# Mutations in a minibinder against a Pseudomonas phage protein of the HK97 gp10 family

Target, a Pseudomonas HK97 gp10 family phage protein (possibly a single domain of it): MIDPIEHPSVRGKLSAKYLEMIRELDTIHFMLRDQAIELRDAFFADAKREGKILYRTVQVKVNKQESVSIIWKRVSFVDLPGGKKKQRTTAIPKGKGHSYREDAVVKKADYWLQQLFHTYEPKFAIIRESLVSNMKARKTLLELQRRVNANPPIE

Starting binder, 66 residues: MDFDLDSFLARYDSSILEGDNDLEEAEERVEAYRAWRSSPGASARDKAKVSVFIELLERAIAELSR

Folding the sequences together gives this model.
């Protein structure tokens, strides 16, 4: 037999193999998420040592589809009516690519924050690129599995 | 199984350091972190992570209290 993909049991085995590969990519995705969280926590630990208010922060956002975003934010404190104050954050646009520009994030920030950005942002950028590449691989495997599943036997 | 630190911090996590808040929200979060840190199940590593969040949040509380 020189066309094993036309046999129903072979088609089921190929589809199962693609599913196994997709599951491994999902495992890698969650490992990348966890690495981003660990880097965020390390950033906070370094920021704690400075003893100052953190006017730039980083969010690791996981949405309902498990998509991971790593977002730099500006922090400000605004006066409200009645003498109250509120902490406000504003997401900083990244633009295209996997990296934030230094002048978009820390241009007007204190030197210690500029140094933390230099330390952490390149590591975050690698994770952003890896997350995108992992999703592209997953989509390719899903398409291959879909084509195997859609190939009916000759009746 | 007890709630692990990473799962706990995802629910009560650094989101208040990353988002909008007011004094009452920040104070409530510090008290929740302190209560968790005092629990018998918390490891030294986990207590250290929570202590970082508490210290950063206390600086924000001082500014919000002005």
């Amino acid at each position: 037999m020189i066309d094993p993909i036309e046999h129903p049991s072979v088609r089921g085995k190929l589809s199962a193999k693609y599913l196994e590969m997709i599951r491994e990519l999902d495992t890698i995705h969650f490992m990348l998420r966890d690495q981003a969280i660990e880097l965020r926590d390390a950033f906070f630990a370094d920021a704690k040592r400075e003893g100052k208010i953190l006017y730039r922060t980083v969010q690791v956002k996981v949405n309902k589809q498990e998509s991971v975003s790593i977002i730099w934010k500006r922090v400000s404190f605004v006066d409200l009516p009645g003498g109250k104050k509120k902490q406000r954050t504003t997401a900083i646009p990244k633009g295209k690519g996997h990296s934030y520009r230094e002048d978009a994030v820390v241009k007007k920030a204190d030197y210690w924050l500029q140094q933390l950005f230099h330390t952490y942002e390149p590591k975050f950028a690698i994770i952003r690129e890896s997350l995108v590449s992992n999703m592209k691989a997953r989509k390719t495997l899903l398409e291959l599995q879909r084509r195997v599943n859609a190939n009916p036997p000759i009746e | 199984m007890d709630f692990d630190l990473d799962s706990f911090l995802a629910r009560y996590d650094s989101s208040i350091l990353e988002g909008d808040n007011d004094l009452e929200e920040a104070e409530e979060r510090v008290e929740a972190y302190r209560a968790w840190r005092s629990s018998p199940g918390a490891s030294a590593r986990d207590k250290a992570k929570v202590s970082v969040f508490i210290e950063l949040l206390e600086r924000a509380i001082a500014e919000l209290s002005r």

The target site spans a helix from Asp34 to Lys48, a loop from Gly51 to Leu54, and strands carrying Thr57 to Lys61, Lys73, Val75, Phe77 and Lys85 to Thr89. The binder meets it mainly with a loop and its third helix. All structures are computed, and every outcome is a prediction from the modeled interface, with nothing measured. Each mutant is made from, and compared with, the best design so far, called the incumbent.

## L17G and E63Y

This mutant ranks lower than the starting design. In the binder's loop, Gly17 gives up leucine's packing on target Phe44. In helix 3, Tyr63 still lies against target Ile53 and Phe77 but cannot form glutamate's salt bridge with Lys85. Either loss could be responsible.

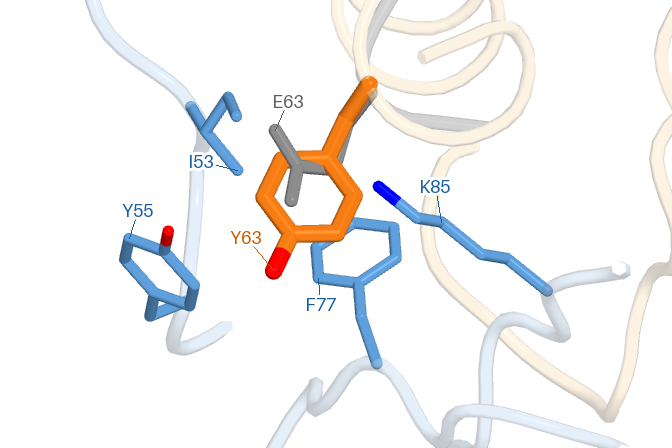
E63Y near target Ile53, Phe77 and Lys85, with the old side chain gray, the new one orange and target residues blue. Here and below, any dashes link polar atoms that lie close in one sampled model; a bond that most other predictions lack is treated as absent in the text.

## L56I and R66M

The pair is predicted to be severely damaging. No reliable binding arrangement emerges, so the new contacts are unknown. Binder Leu56 rests on target Phe44 and Lys48, whereas terminal Arg66 only grazes Lys85. A β-branched isoleucine may suit that helical position poorly, but its effect is not isolated.

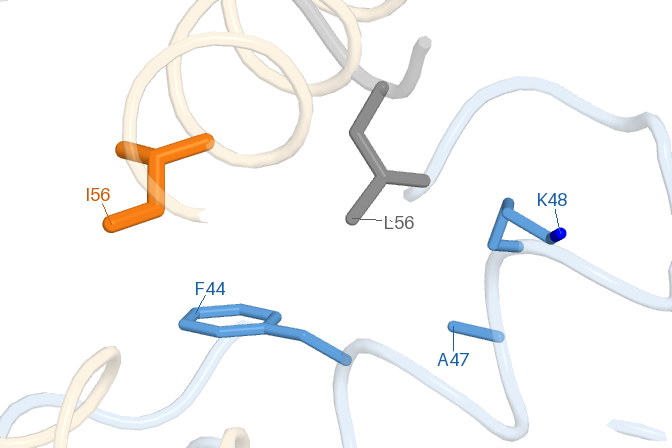
L56I laid onto the earlier design's pose, beside target Phe44, Ala47 and Lys48.

## E18L and E63K

Together these mutations rank far lower. The model again cannot place the binder with confidence. Both remove acidic partners of the target: Glu18 pairs with its Arg40, and Glu63 with its Lys85. A lysine at binder position 63 may also be repelled by Lys85.

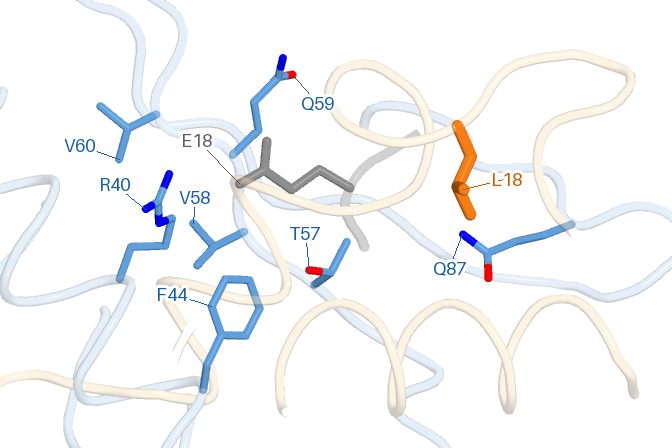
E18L laid onto the earlier design's pose, near target Arg40, Phe44, Gln59 and Gln87.

## S14G and N21L

This combination is predicted to be advantageous and becomes the incumbent. In the binder's loop, Gly14 loses serine's hydrogen bond to target Arg40. Leu21 keeps asparagine's backbone pairing with target Gln87 and presents a nonpolar side chain to it. Binder Lys49 also gains a salt bridge with target Glu38. This mutant does not separate the two mutations' contributions.

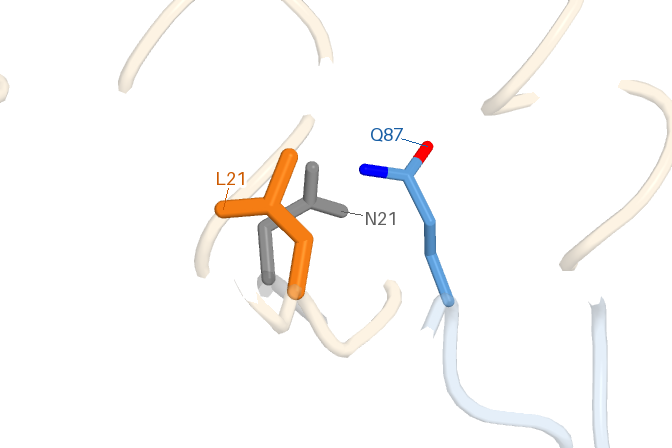
N21L beside target Gln87.

## G19Q and A60V

These substitutions are predicted to be tolerated, ranking about level with the incumbent, and are not retained. Binder Gln19 keeps the hydrogen bond to target Gln87, which uses the binder's backbone and needs no particular side chain. In helix 3, Val60 leans on target Gln87 where alanine touches Phe77, with no evident net gain.

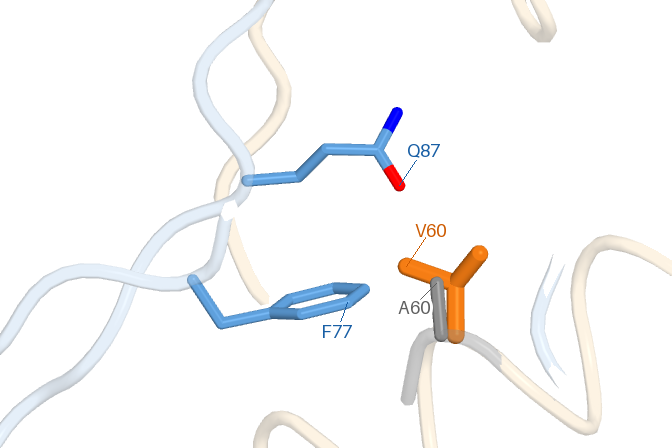
A60V with target Phe77 and Gln87.

## A48K and L57Q

The mutant ranks higher, and both helix 3 mutations are carried forward. Binder position 48 has no persistent target contact as alanine or lysine. Gln57 adds a hydrogen bond to target Gln87, which leucine's side chain cannot make. That bond is a plausible contributor, but other contacts shift too: binder Asp6 reaches target Ile37 and Arg40, while Glu18 loses its hold on Gln59, Lys73 and Thr89.

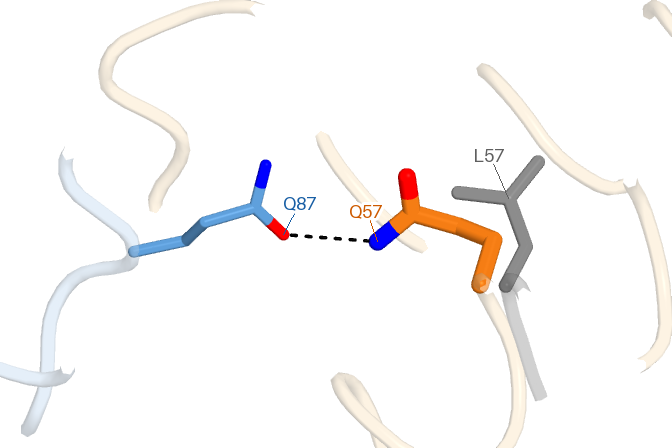
L57Q next to target Gln87.

## I16V

I16V is predicted to be advantageous and gives the next incumbent. Like isoleucine, binder Val16 sits on target Phe44 and hydrogen bonds to Thr57 through its backbone. Its neighbors gain bonds, Gly14 with the backbone of target Val60 and Ser15 with Thr57, suggesting that the smaller side chain lets the loop settle along the strand. The gain comes despite binder Asp6 losing target Arg40 and approaching the like-charged Asp34.

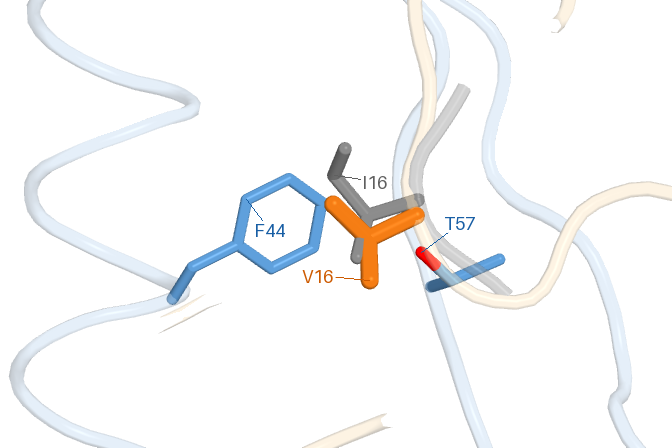
I16V with target Phe44 and Thr57.

## L17M

Methionine at binder position 17 ranks lower. In the incumbent, Leu17 now nestles against target Leu54 and Val75, with backbone hydrogen bonds to Gln87 and Thr89. Met17 keeps those bonds and the Val75 contact but loses Leu54. Branched leucine probably fills this hydrophobic patch better.

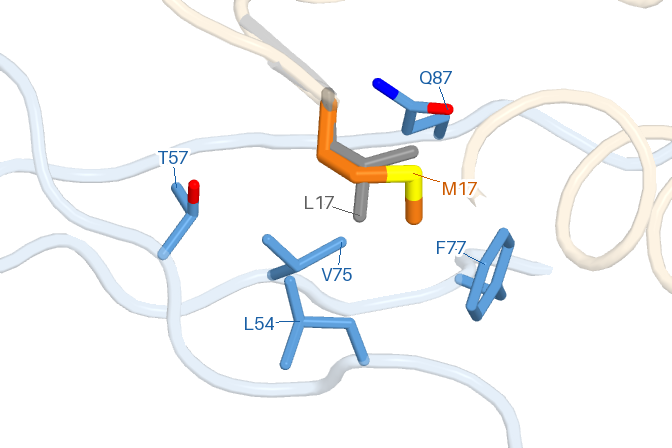
L17M among target Leu54, Thr57, Val75, Phe77 and Gln87.

## L21Y

The prediction for L21Y is that it is damaging. Binder Tyr21 preserves the packing and backbone pairing with target Gln87 and even adds a hydrogen bond to it. However, binder Gly14 loses its bonds to target Arg40 and Val60. The bulky ring may shift the loop, costing more than it gains locally.

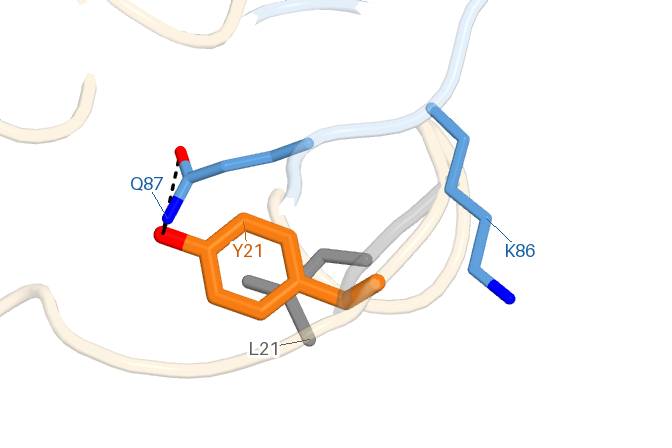
L21Y beside target Lys86 and Gln87.

## L17H and R45H

With these histidines, the design ranks far lower. Binder His17 touches target Leu54 and Thr57 but loses Val75 and the backbone bonds to Gln87 and Thr89. In helix 3, the shorter, largely neutral His45 loses arginine's salt bridge with target Glu38. The drop may reflect weakening in both regions.

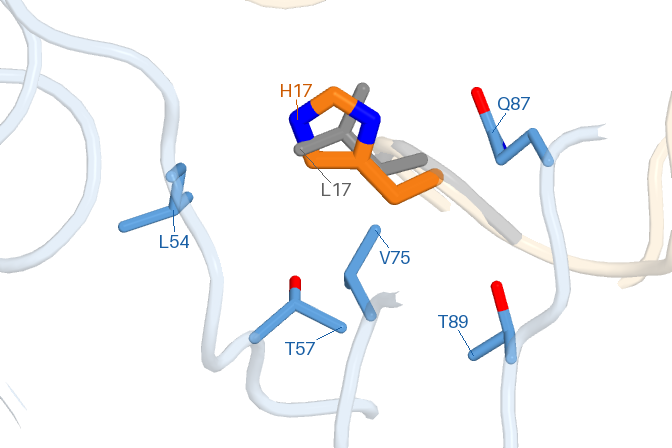
L17H among target Leu54, Thr57, Val75, Gln87 and Thr89.

## L21F and R59H

This pair is predicted to be damaging. Binder Phe21 retains leucine's contacts with target Gln87, yet Gly14 loses its bonds, as with Tyr21. In helix 3, Arg59 hydrogen bonds to the backbone of target Lys48 and Lys52, where the helix ends in a loop. His59 still lies against that loop but makes neither bond. Both mutations may contribute.

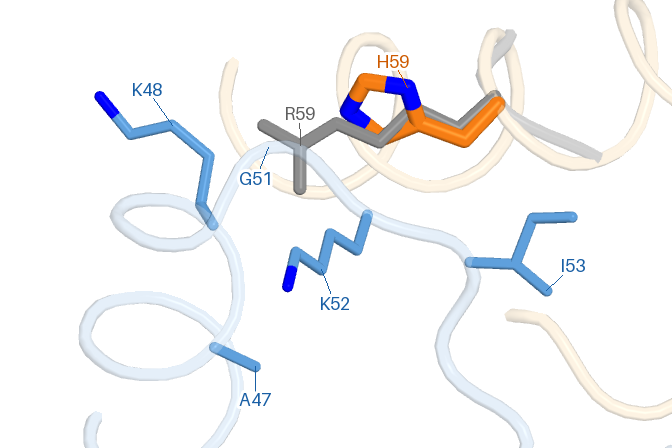
R59H near target Lys48, Gly51, Lys52 and Ile53.

## D20A and R45A

The double alanine mutant ranks lower. Binder Asp20 lies against target Lys86 and Arg88, forms a salt bridge with Arg88 and hydrogen bonds to the Thr89 backbone, whereas Ala20 only brushes this strand. Ala45 loses the salt bridge to target Glu38. Charge pairing seems useful, though the cost cannot be assigned to one site.

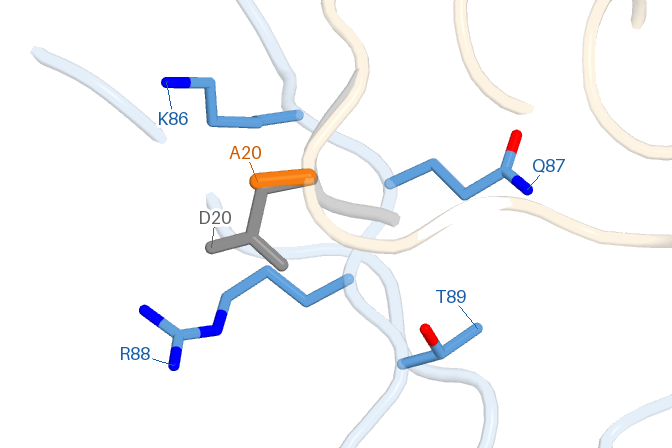
D20A beside target Lys86, Gln87, Arg88 and Thr89.

## V16I and L21N

Restoring these starting residues is predicted to be strongly damaging. Binder Ile16 touches target Arg40 and Phe44 but lacks valine's backbone bond to Thr57. Asn21 keeps its backbone pairing with target Gln87 without packing against it. Binder Gly14 and Ser15 also lose bonds to the target's Thr57 to Val60 strand, suggesting a less well seated loop.

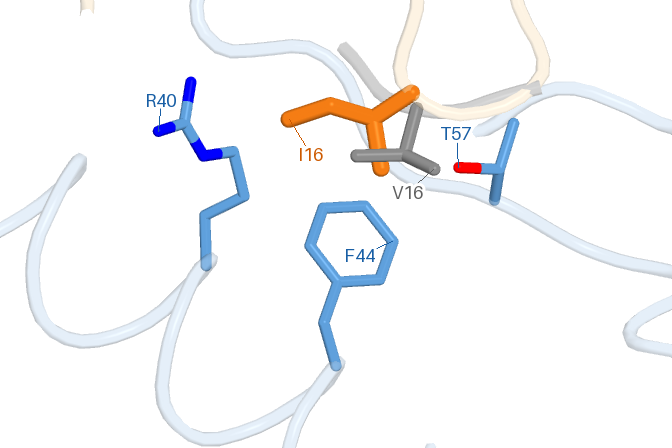
V16I with target Arg40, Phe44 and Thr57.

## L64T

L64T ranks far below the incumbent. Near the end of helix 3, binder Leu64 covers target Phe77, Lys85, Lys86 and Gln87. Thr64 no longer reaches Gln87, and packing is also lost at binder Asp20, Phe53 and Arg59. Threonine is smaller, more polar and less favorable in a helix, any of which could weaken this anchor.

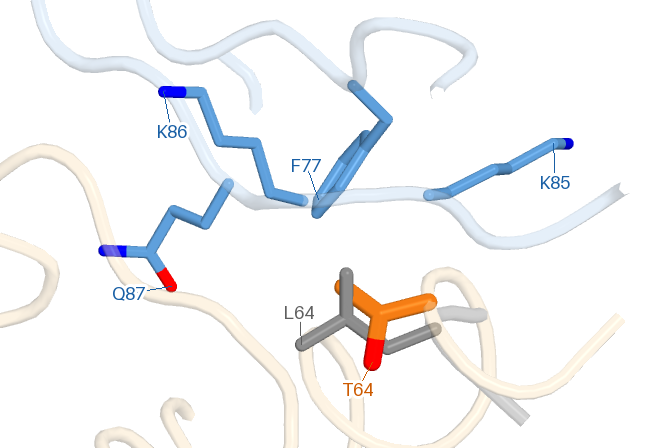
L64T among target Phe77, Lys85, Lys86 and Gln87.

## L17H and E55W

These mutations together are predicted to be damaging. This time binder His17 keeps leucine's contacts and adds target Thr57, but residues 14 to 16 lose hydrogen bonds to the target strand. In helix 3, Trp55 lies on target Lys48 and Gly51, forfeiting glutamate's salt bridge with Lys48. The added aromatic contact apparently does not offset these losses.

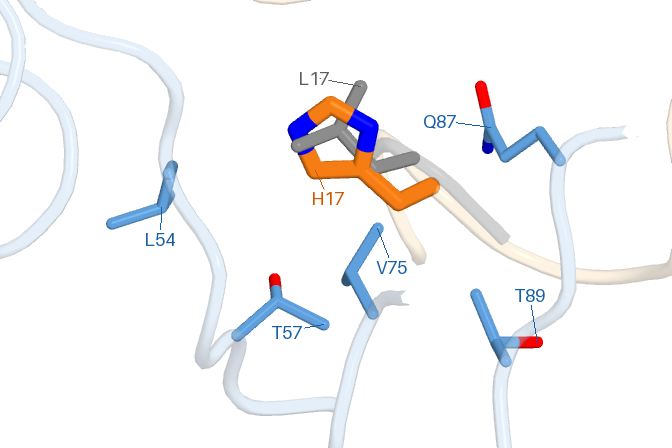
L17H with target Leu54, Thr57, Val75, Gln87 and Thr89.

## R59E

Reversing the charge at binder position 59 ranks lower. Glu59 stays against target Lys52 and Ile53 but loses Lys48, Gly51 and arginine's hydrogen bonds. Despite the nearby lysines, arginine's partners here are probably backbone carbonyls, to which a carboxylate cannot donate.

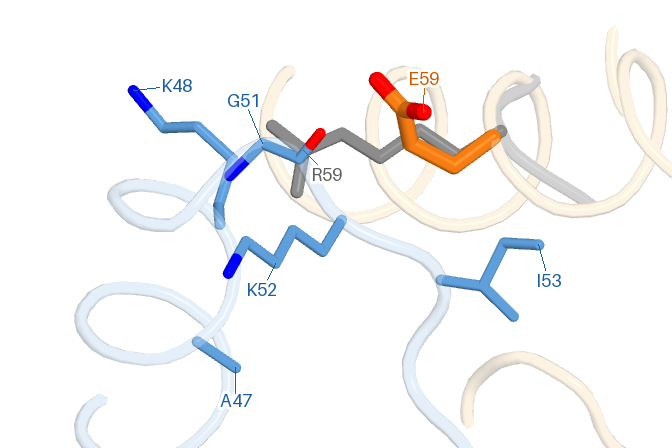
R59E near target Lys48, Gly51, Lys52 and Ile53.

## L21N

On its own, L21N is predicted to be severely damaging. Binder Asn21 again keeps the backbone pairing with target Gln87 but loses the packing, while Gly14 and Ser15 lose bonds to target Val60 and Thr57. This mutation could therefore explain the drop of the V16I and L21N pair, and it suggests that leucine contributes to the gain from S14G and N21L.

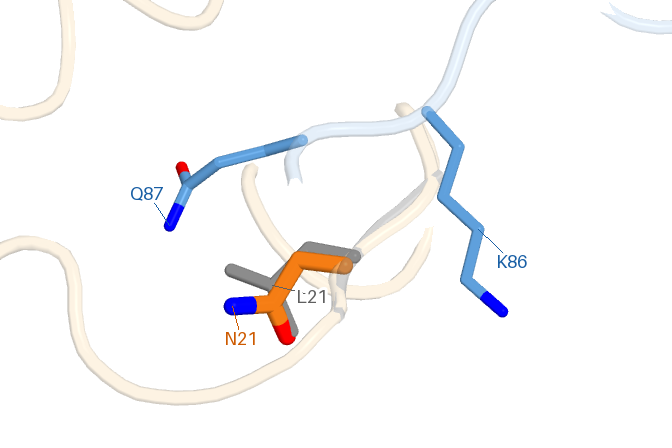
L21N beside target Lys86 and Gln87.

## E55D

The E55D mutant ranks lower. Binder Asp55 still touches target Lys48 but forms no salt bridge. The charge is unchanged, so the likely cause is aspartate's shorter reach, perhaps together with its poorer fit in a helix.

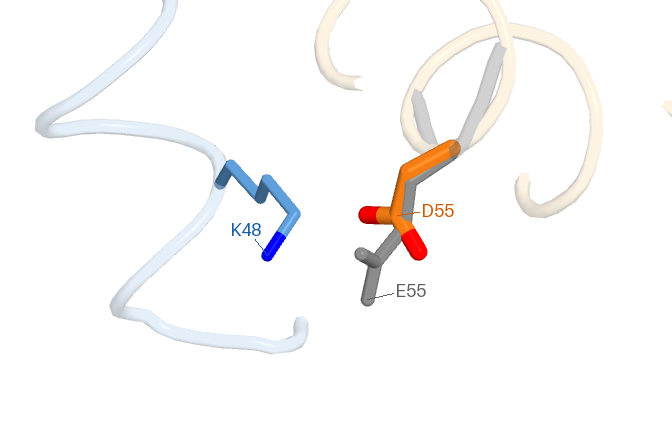
E55D next to target Lys48.

## Q57A and R59T

This helix 3 pair ranks far lower. Binder Ala57 loses the hydrogen bond to target Gln87. Thr59 touches target Lys52 and Ile53 but lacks arginine's bonds to the target backbone. The binder's loop also rearranges, with Asp13 and Gly14 losing their bonds, so the cost cannot be pinned on either mutation.

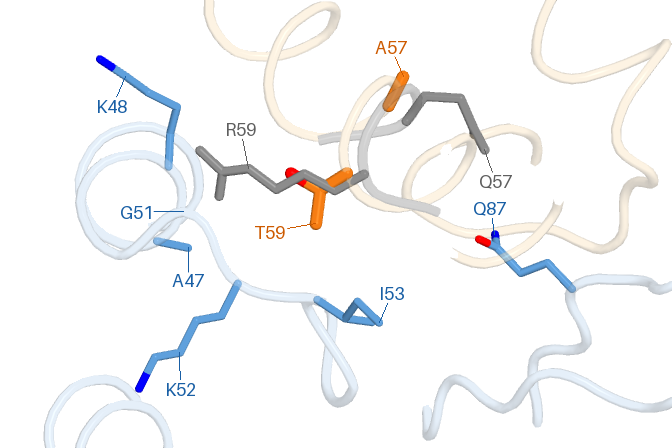
Q57A and R59T with target Lys48, Gly51, Lys52, Ile53 and Gln87.

## Final design

The best design carries S14G, I16V, N21L, A48K and L57Q. It ranks far higher than the start, and its interface is predicted with confidence.

Final sequence: MDFDLDSFLARYDGSVLEGDLDLEEAEERVEAYRAWRSSPGASARDKKKVSVFIELQERAIAELSR

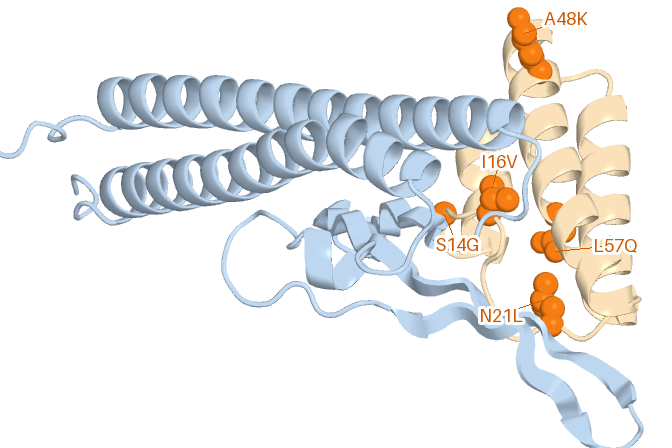
The final complex, with the target pale blue, the binder pale orange and side chains that differ from the start as orange spheres.

## What the predictions favor

The predictions favor a binder loop that hydrogen bonds along the target's strands, at Thr57 to Val60 and Gln87 to Thr89, and is seated by aliphatic side chains. These are Val16 on target Phe44, Leu17 on Leu54 and Val75, and Leu21 on Gln87. Isoleucine at 16, methionine at 17, and tyrosine or especially asparagine at 21 each fare worse.

In helix 3, the favored design covers target Phe44 with Val52, Phe53 and Leu56, and Phe77 with Ala60 and Leu64. Arg59 supplies a long hydrogen bond donor for the backbone of target Lys48 and Lys52, and Glu55 an acid long enough to pair with Lys48. Threonine at 64, glutamate at 59 and aspartate at 55 are best avoided.

Support for the other polar contacts is less direct, coming from combined mutations or the modeled structure alone. Binder Glu18, Asp20 and Glu63 pair with target Lys73, Arg88 and Lys85, respectively, Arg45 and Lys49 meet the acidic patch of Glu38 and Asp41, and Gln57 bonds to Gln87. The predictions favor keeping these partners, and disfavor gaining a local contact at the expense of the loop's hydrogen bonds.